The target was an NlpC/P60 family protein from Aeromicrobium.

Target sequence: MRFIRLITTAMLAGGLVLGGLAGPGADHADAASKKTAAKALKVAAKQKGDPYRRGGNGPSAFDCSGLVQYSYKKAGKKLSRTSASMLKYKKVSKKHRRAGDILVFLKNGRAYHAALYAGHGKIWEAQRPGTSVKKTKIWSSRYVVRRP

Starting minibinder sequence: MTPEEDRLLDMLYYDLKVQFIANGISAEDRREYKRIMRYLEAGDLERVREVARELYRKYPEIPALRRFLEQ

The two are predicted to dock like this:
């Protein structure tokens, strides 16, 4: 009966506590990501009323992806320019969306609009020419979620 | 403008954007796209409808053109 040496193997199970070392690093990166996302939403909210302009990415006029890019830029994270290019960021299910995630709207397999998720089924967006940056309810279920 | 009209204009803009981003754009279609963008920015809905009719004759398959013109 040699189970005393299997108790020494329990130190290898104590090595599973080293998963906590990966855990602190992952928790730190996720906390920093949430902080950046919160800053980006505050930036987007400050743009309320700024006009839509095709090709606009700030500081005072925006298209859809330009608002997203500008908001994250001011929060310290450089993003790609177009709605389509934002599909490259981390995929998140709609169920696990969180404030500051990017909603990329699709039609016929093409990205045509991007917005910042503001929580509670709402988004910050620049919709079209003749409108301004505003907070609205999500108006289409045909979107994917991306987390930069 | 009514909320329903505002949504129809959004859908018109998005469908045209998808069409012309996805399928390329001729010099003539680029001109019409720029016209409708200027009229949208100005809030000139009569002129938006005029350009939409011209585009509908060429692109009857774009759903938002039909829906917008039927209103």

All structures and binding outcomes described here were predicted by computation, and none was measured in an assay.

Round 1 tried Leu9Phe in the binder's first helix, and it was predicted to destabilize the complex severely. Leu9 had rested against Arg128, in a loop of the target. With phenylalanine the binder could not be placed reliably, so there were no new contacts to examine. Leucine's shape may have suited the arginine better than a rigid ring did. The starting sequence remained the working design.

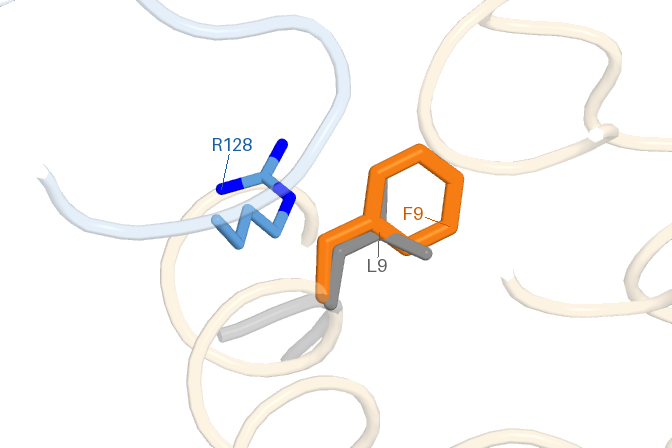
Leu9Phe overlaid on the earlier design's pose beside target Arg128, with the old side chain in gray, the new one in orange and the target in blue. These views use one predicted model apiece and draw its polar contacts as dashes; the description keeps to bonds found in a majority of the models.

In round 2, Val18Glu, further along the same helix, brought a large predicted destabilization and was discarded. The valine had lain against target Tyr112, whereas the variant had no dependable binding mode. Although the target's Lys107 and Arg110 offered positive charge nearby, a carboxylate was probably a poor replacement for a small nonpolar group beside an aromatic ring.

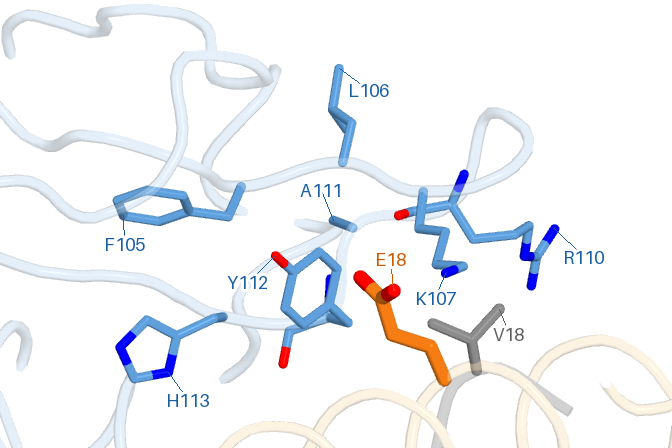
Val18Glu overlaid on the earlier pose, with target residues including Lys107, Arg110 and Tyr112.

The substitution in round 3, Tyr14Trp in the first helix, was predicted to destabilize the complex greatly and was not kept. Tyr14 had nestled against the target's Tyr112, His113 and Trp139 and hydrogen-bonded to the backbone of target Gln127. No trustworthy arrangement emerged with tryptophan, perhaps because its double ring was too bulky among those aromatic neighbours.

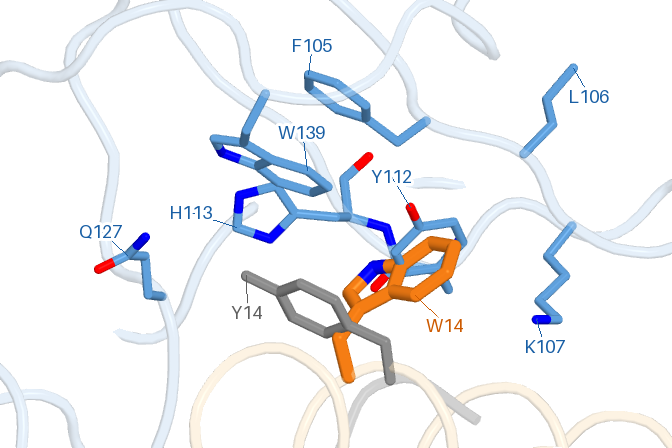
Tyr14Trp superimposed on the earlier pose, near target Tyr112, His113, Gln127 and Trp139.

Round 4 introduced Ile21Glu at the end of the first helix. It was predicted to destabilize the complex, and the working design stayed as it was. Isoleucine had only grazed target Arg110, and glutamate merely brushed Arg110, Ala111 and Tyr112. The clearer changes lay elsewhere: binder Asp6 and Asp10 gained contacts with target Arg54, and binder Tyr13 bonded to the backbone of target Gly55, but binder Lys17 lost its hydrogen bond to the backbone of target Tyr112. That loss may have outweighed the gains.

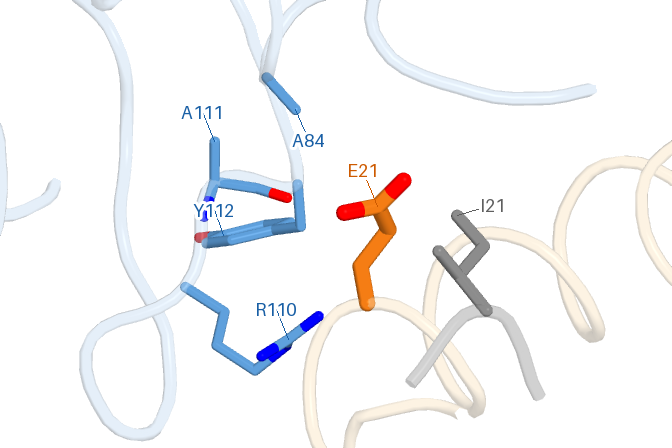
Ile21Glu with target Ala84, Arg110, Ala111 and Tyr112.

With Val18Asp, in round 5, the modelled complex was strongly destabilized, so valine stayed. Its contact with target Tyr112 gave way to a binder with no well-defined position. Both the longer and the shorter acid had now fared badly here, which suggested that the trouble was negative charge or lost nonpolar surface more than reach.

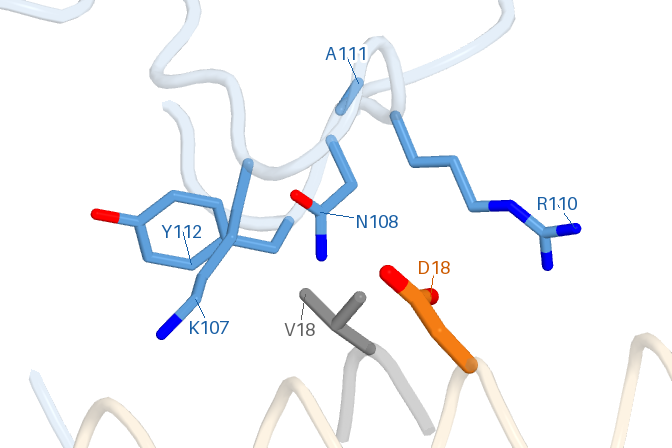
Val18Asp with target Lys107, Asn108, Arg110, Ala111 and Tyr112.

Round 6 made the substitution Tyr13Trp in the first helix, which was predicted to stabilize the complex. Tyrosine had hydrogen-bonded to target Tyr52 and leaned on target Arg128 and Pro129. Tryptophan gave up that bond but lay against all of these residues, and Glu41, in the binder's second helix, came into contact with Pro129. A broad, flat ring can cover both a proline and the stalk of an arginine, and that coverage was plausibly worth more than the hydroxyl's bond. This variant became the working design.

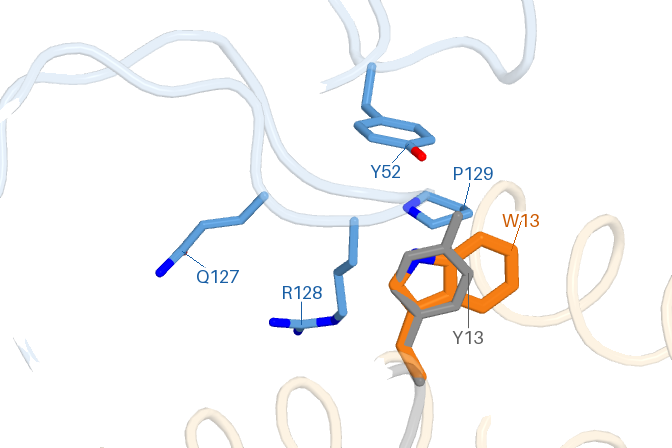
Tyr13Trp with target Tyr52, Gln127, Arg128 and Pro129.

Tyr14Ile followed in round 7 and stabilized the complex in the prediction, joining Trp13 in the working design. Tyrosine had touched the target's Tyr112, His113 and Trp139; isoleucine kept Tyr112 and Trp139 and let go of His113. Nearby, binder Asp10 traded its hydrogen bond to target Gln127 for simple packing. Taken with round 3, the result suggested that this aromatic patch preferred a compact hydrophobic side chain to a large ring, even one that reached more of it.

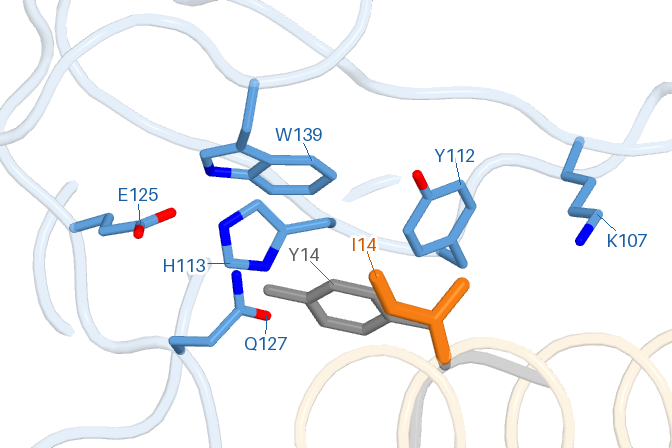
Tyr14Ile among target residues including Tyr112, His113, Gln127 and Trp139.

Round 8 moved to the second helix with Glu41Gln. The complex was predicted to be stabilized, and the substitution was carried forward with Trp13 and Ile14. Both side chains sat against target Pro129, so that contact alone did not explain the gain. Elsewhere, hydrogen bonds appeared from the backbone of binder Asp6 to target Arg128, from binder Trp13 to the backbone of target Gln127, and from the backbone of binder Val18 to target Arg110. Removing a charge while keeping the side chain's shape may have let the whole binder settle more favorably.

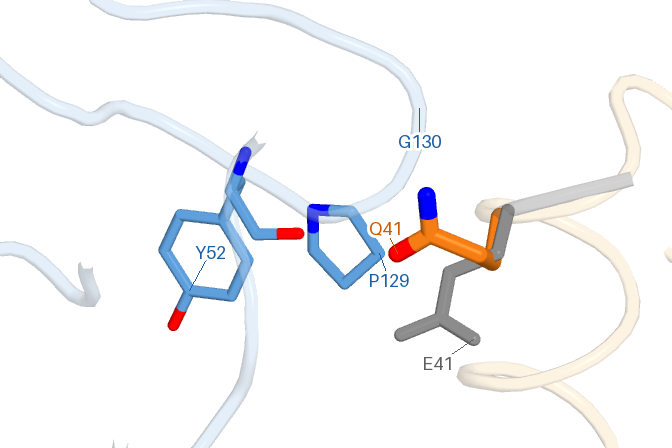
Glu41Gln with target Tyr52, Pro129 and Gly130.

For Leu9Met, in round 9, the prediction was a sharp destabilization, and leucine was retained. Where leucine had pressed against target Arg128, methionine found no lasting contact with the target, and the backbone bond from binder Val18 to target Arg110 disappeared. Methionine is similar in size but unbranched and more flexible, so hydrophobicity alone seemed insufficient here.

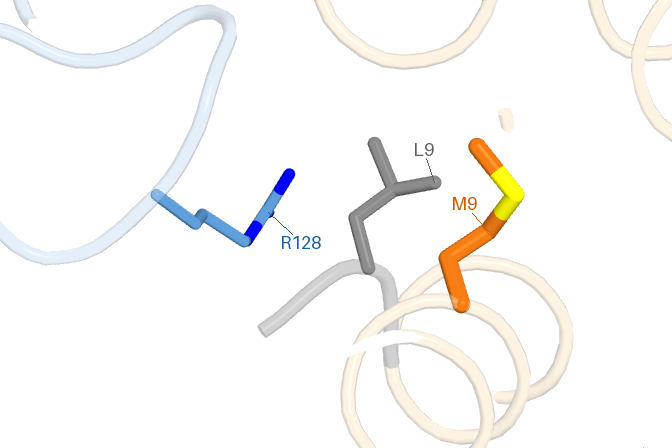
Leu9Met beside target Arg128.

Round 10 tested Trp13Met, which was predicted to destabilize the complex heavily and was dropped. Tryptophan had covered target Arg128 and Pro129 while bonding to the backbone of Gln127, and the methionine variant could not be positioned with any certainty. Methionine offers neither a flat face nor a ring NH to donate a hydrogen bond, and either absence could have mattered.

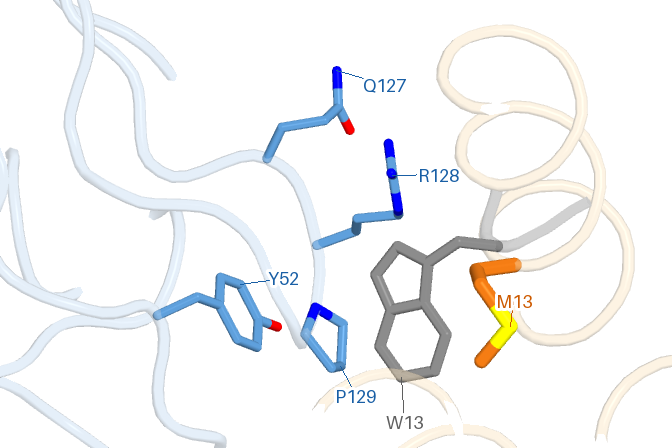
Trp13Met overlaid on the earlier pose, with target Tyr52, Gln127, Arg128 and Pro129.

In round 11, Asp10Tyr in the first helix greatly destabilized the computed complex and was set aside. Aspartate had formed a salt bridge with target Arg128 and touched Gln127. Tyrosine reached the target's Gln127, Arg128 and Trp139 but could not supply the charge pair. The hydrogen bonds from binder Asp6 to target Arg128 and from binder Trp13 to target Gln127 were also lost, as was the contact of binder Ile14 with target Trp139. The ring apparently disturbed its neighbours as well as removing a useful charge.

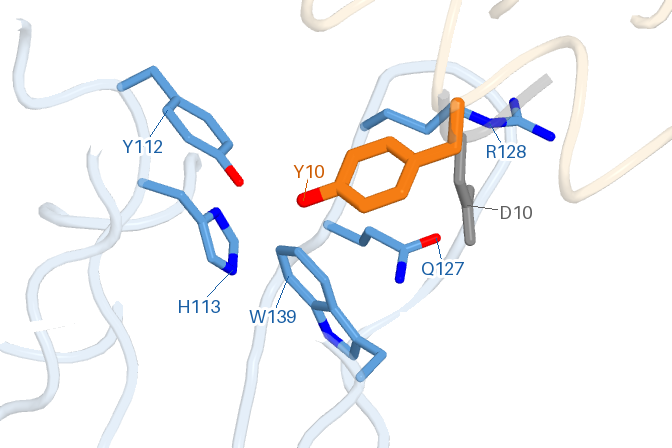
Asp10Tyr with target Tyr112, His113, Gln127, Arg128 and Trp139.

Gln41Ile, the substitution in round 12, was predicted to destabilize the complex, leaving glutamine in place. Isoleucine still met target Pro129, and binder Ala22 gained a contact with target Arg110, but the backbone of binder Val18 lost its bond to that arginine. Since glutamate, glutamine and isoleucine all touched Pro129, glutamine's advantage may have come from how its neutral, polar side chain seated the rest of the binder.

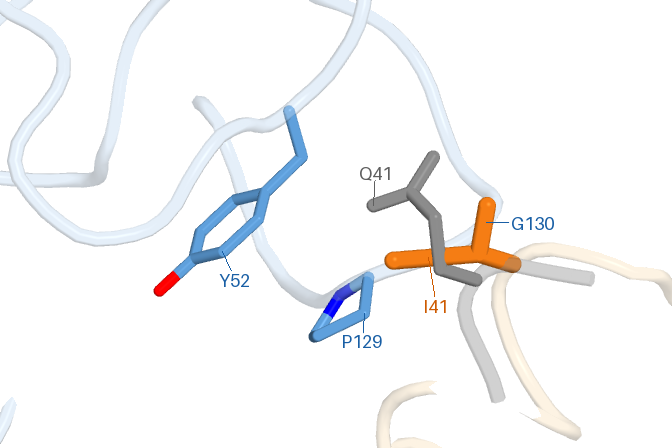
Gln41Ile with target Tyr52, Pro129 and Gly130.

Round 13 reversed a charge in the first helix with Lys17Asp. A severe destabilization was predicted, and the working design was unchanged. Lysine had stretched along target Tyr112 and hydrogen-bonded to its backbone; with aspartate, the binder's placement was unresolved. The short acid presumably could neither span that distance nor donate the bond.

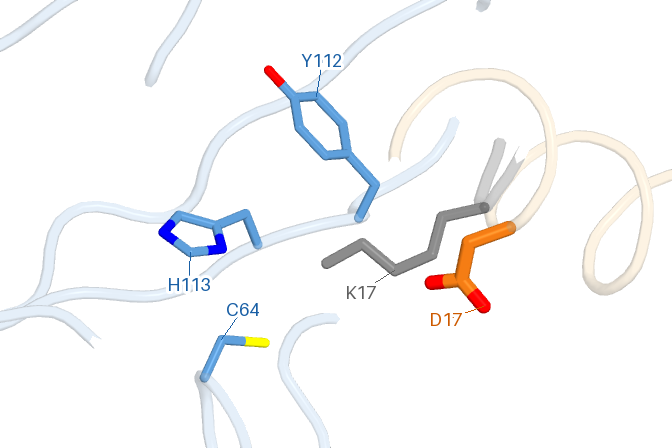
Lys17Asp superimposed on the earlier pose, with target Cys64, Tyr112 and His113.

Round 14 applied Leu9Phe to the current working design, where it was again predicted to destabilize the complex strongly and was rejected. This time the contacts could be read. Phenylalanine lay against target Arg128 as leucine had, but the backbones of binder Asp6 and Val18 lost their bonds to target Arg128 and Arg110, respectively. The ring seemed to preserve the local contact at the expense of the fit along the helix.

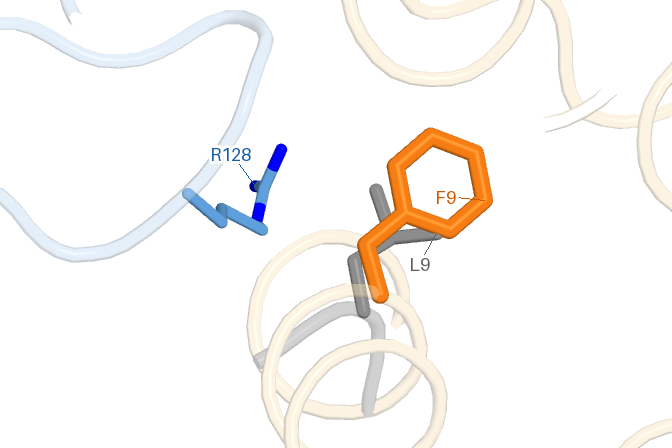
Leu9Phe beside target Arg128.

Leu9Trp came in round 15, with a large predicted destabilization, and was not adopted. Unlike leucine, tryptophan only skimmed target Arg128. The binder shifted on the target and lost the same backbone bonds as in round 14. With methionine and both rings faring poorly, this position appeared to depend on leucine's particular branched shape.

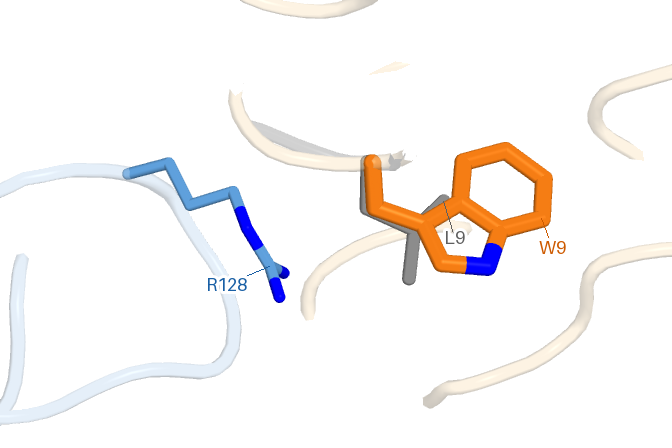
Leu9Trp beside target Arg128.

In round 16, Trp13Ser was predicted to destabilize the complex drastically, and tryptophan stayed. Without the ring that had covered target Arg128 and Pro129 and bonded to the backbone of Gln127, no credible binding mode was found. Serine can donate a hydrogen bond, but it was probably far too small to do the same work.

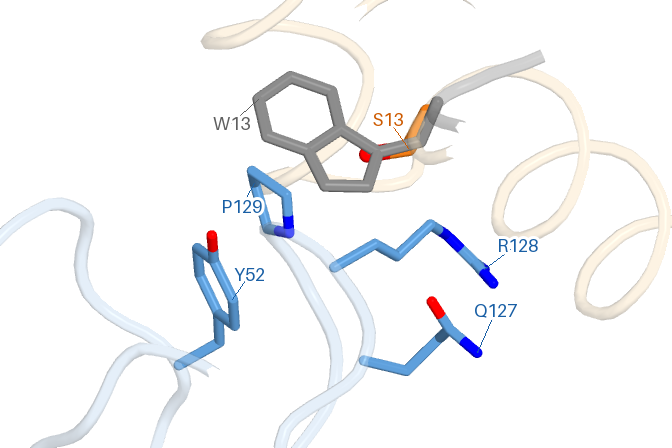
Trp13Ser overlaid on the earlier pose, with target Tyr52, Gln127, Arg128 and Pro129.

The best design overall was the working design from round 8, carrying Tyr13Trp, Tyr14Ile and Glu41Gln. Its interface was modelled with confidence, and its complex was predicted to be far more stable than the starting one.

Final sequence: MTPEEDRLLDMLWIDLKVQFIANGISAEDRREYKRIMRYLQAGDLERVREVARELYRKYPEIPALRRFLEQ

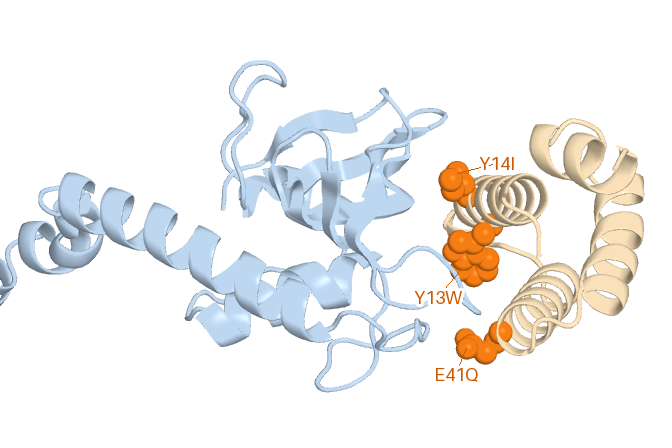
The whole final complex, with the target in pale blue, the binder in pale orange and the side chains from Tyr13Trp, Tyr14Ile and Glu41Gln as orange spheres.

The predictions favored a binder whose first helix joined two patches of the target. At the loop holding target Gln127, Arg128 and Pro129, the preferred binder had leucine at position 9, a broad aromatic donor in Trp13, and acids at positions 6 and 10 to pair with Arg128. Its second helix met Pro129 through Met37, Leu40 and a neutral, polar Gln41, with Met37 also touching target Arg54. Around target Tyr112, the predictions favored a compact hydrophobic Ile14 on the binder, which also reached target Trp139, a long hydrogen-bond donor in Lys17, and nonpolar Val18 and Ile21, while binder Asp15 paired with target Lys107. Binder positions 6, 15, 37 and 40 were never varied, so their roles rested on modelled contacts alone. The changes to avoid in the binder, by these predictions, were acids at 17, 18 or 21, tyrosine in place of the acid at 10, tryptophan at 14, smaller nonaromatic residues at 13, isoleucine in place of glutamine at 41, and methionine or an aromatic ring at 9.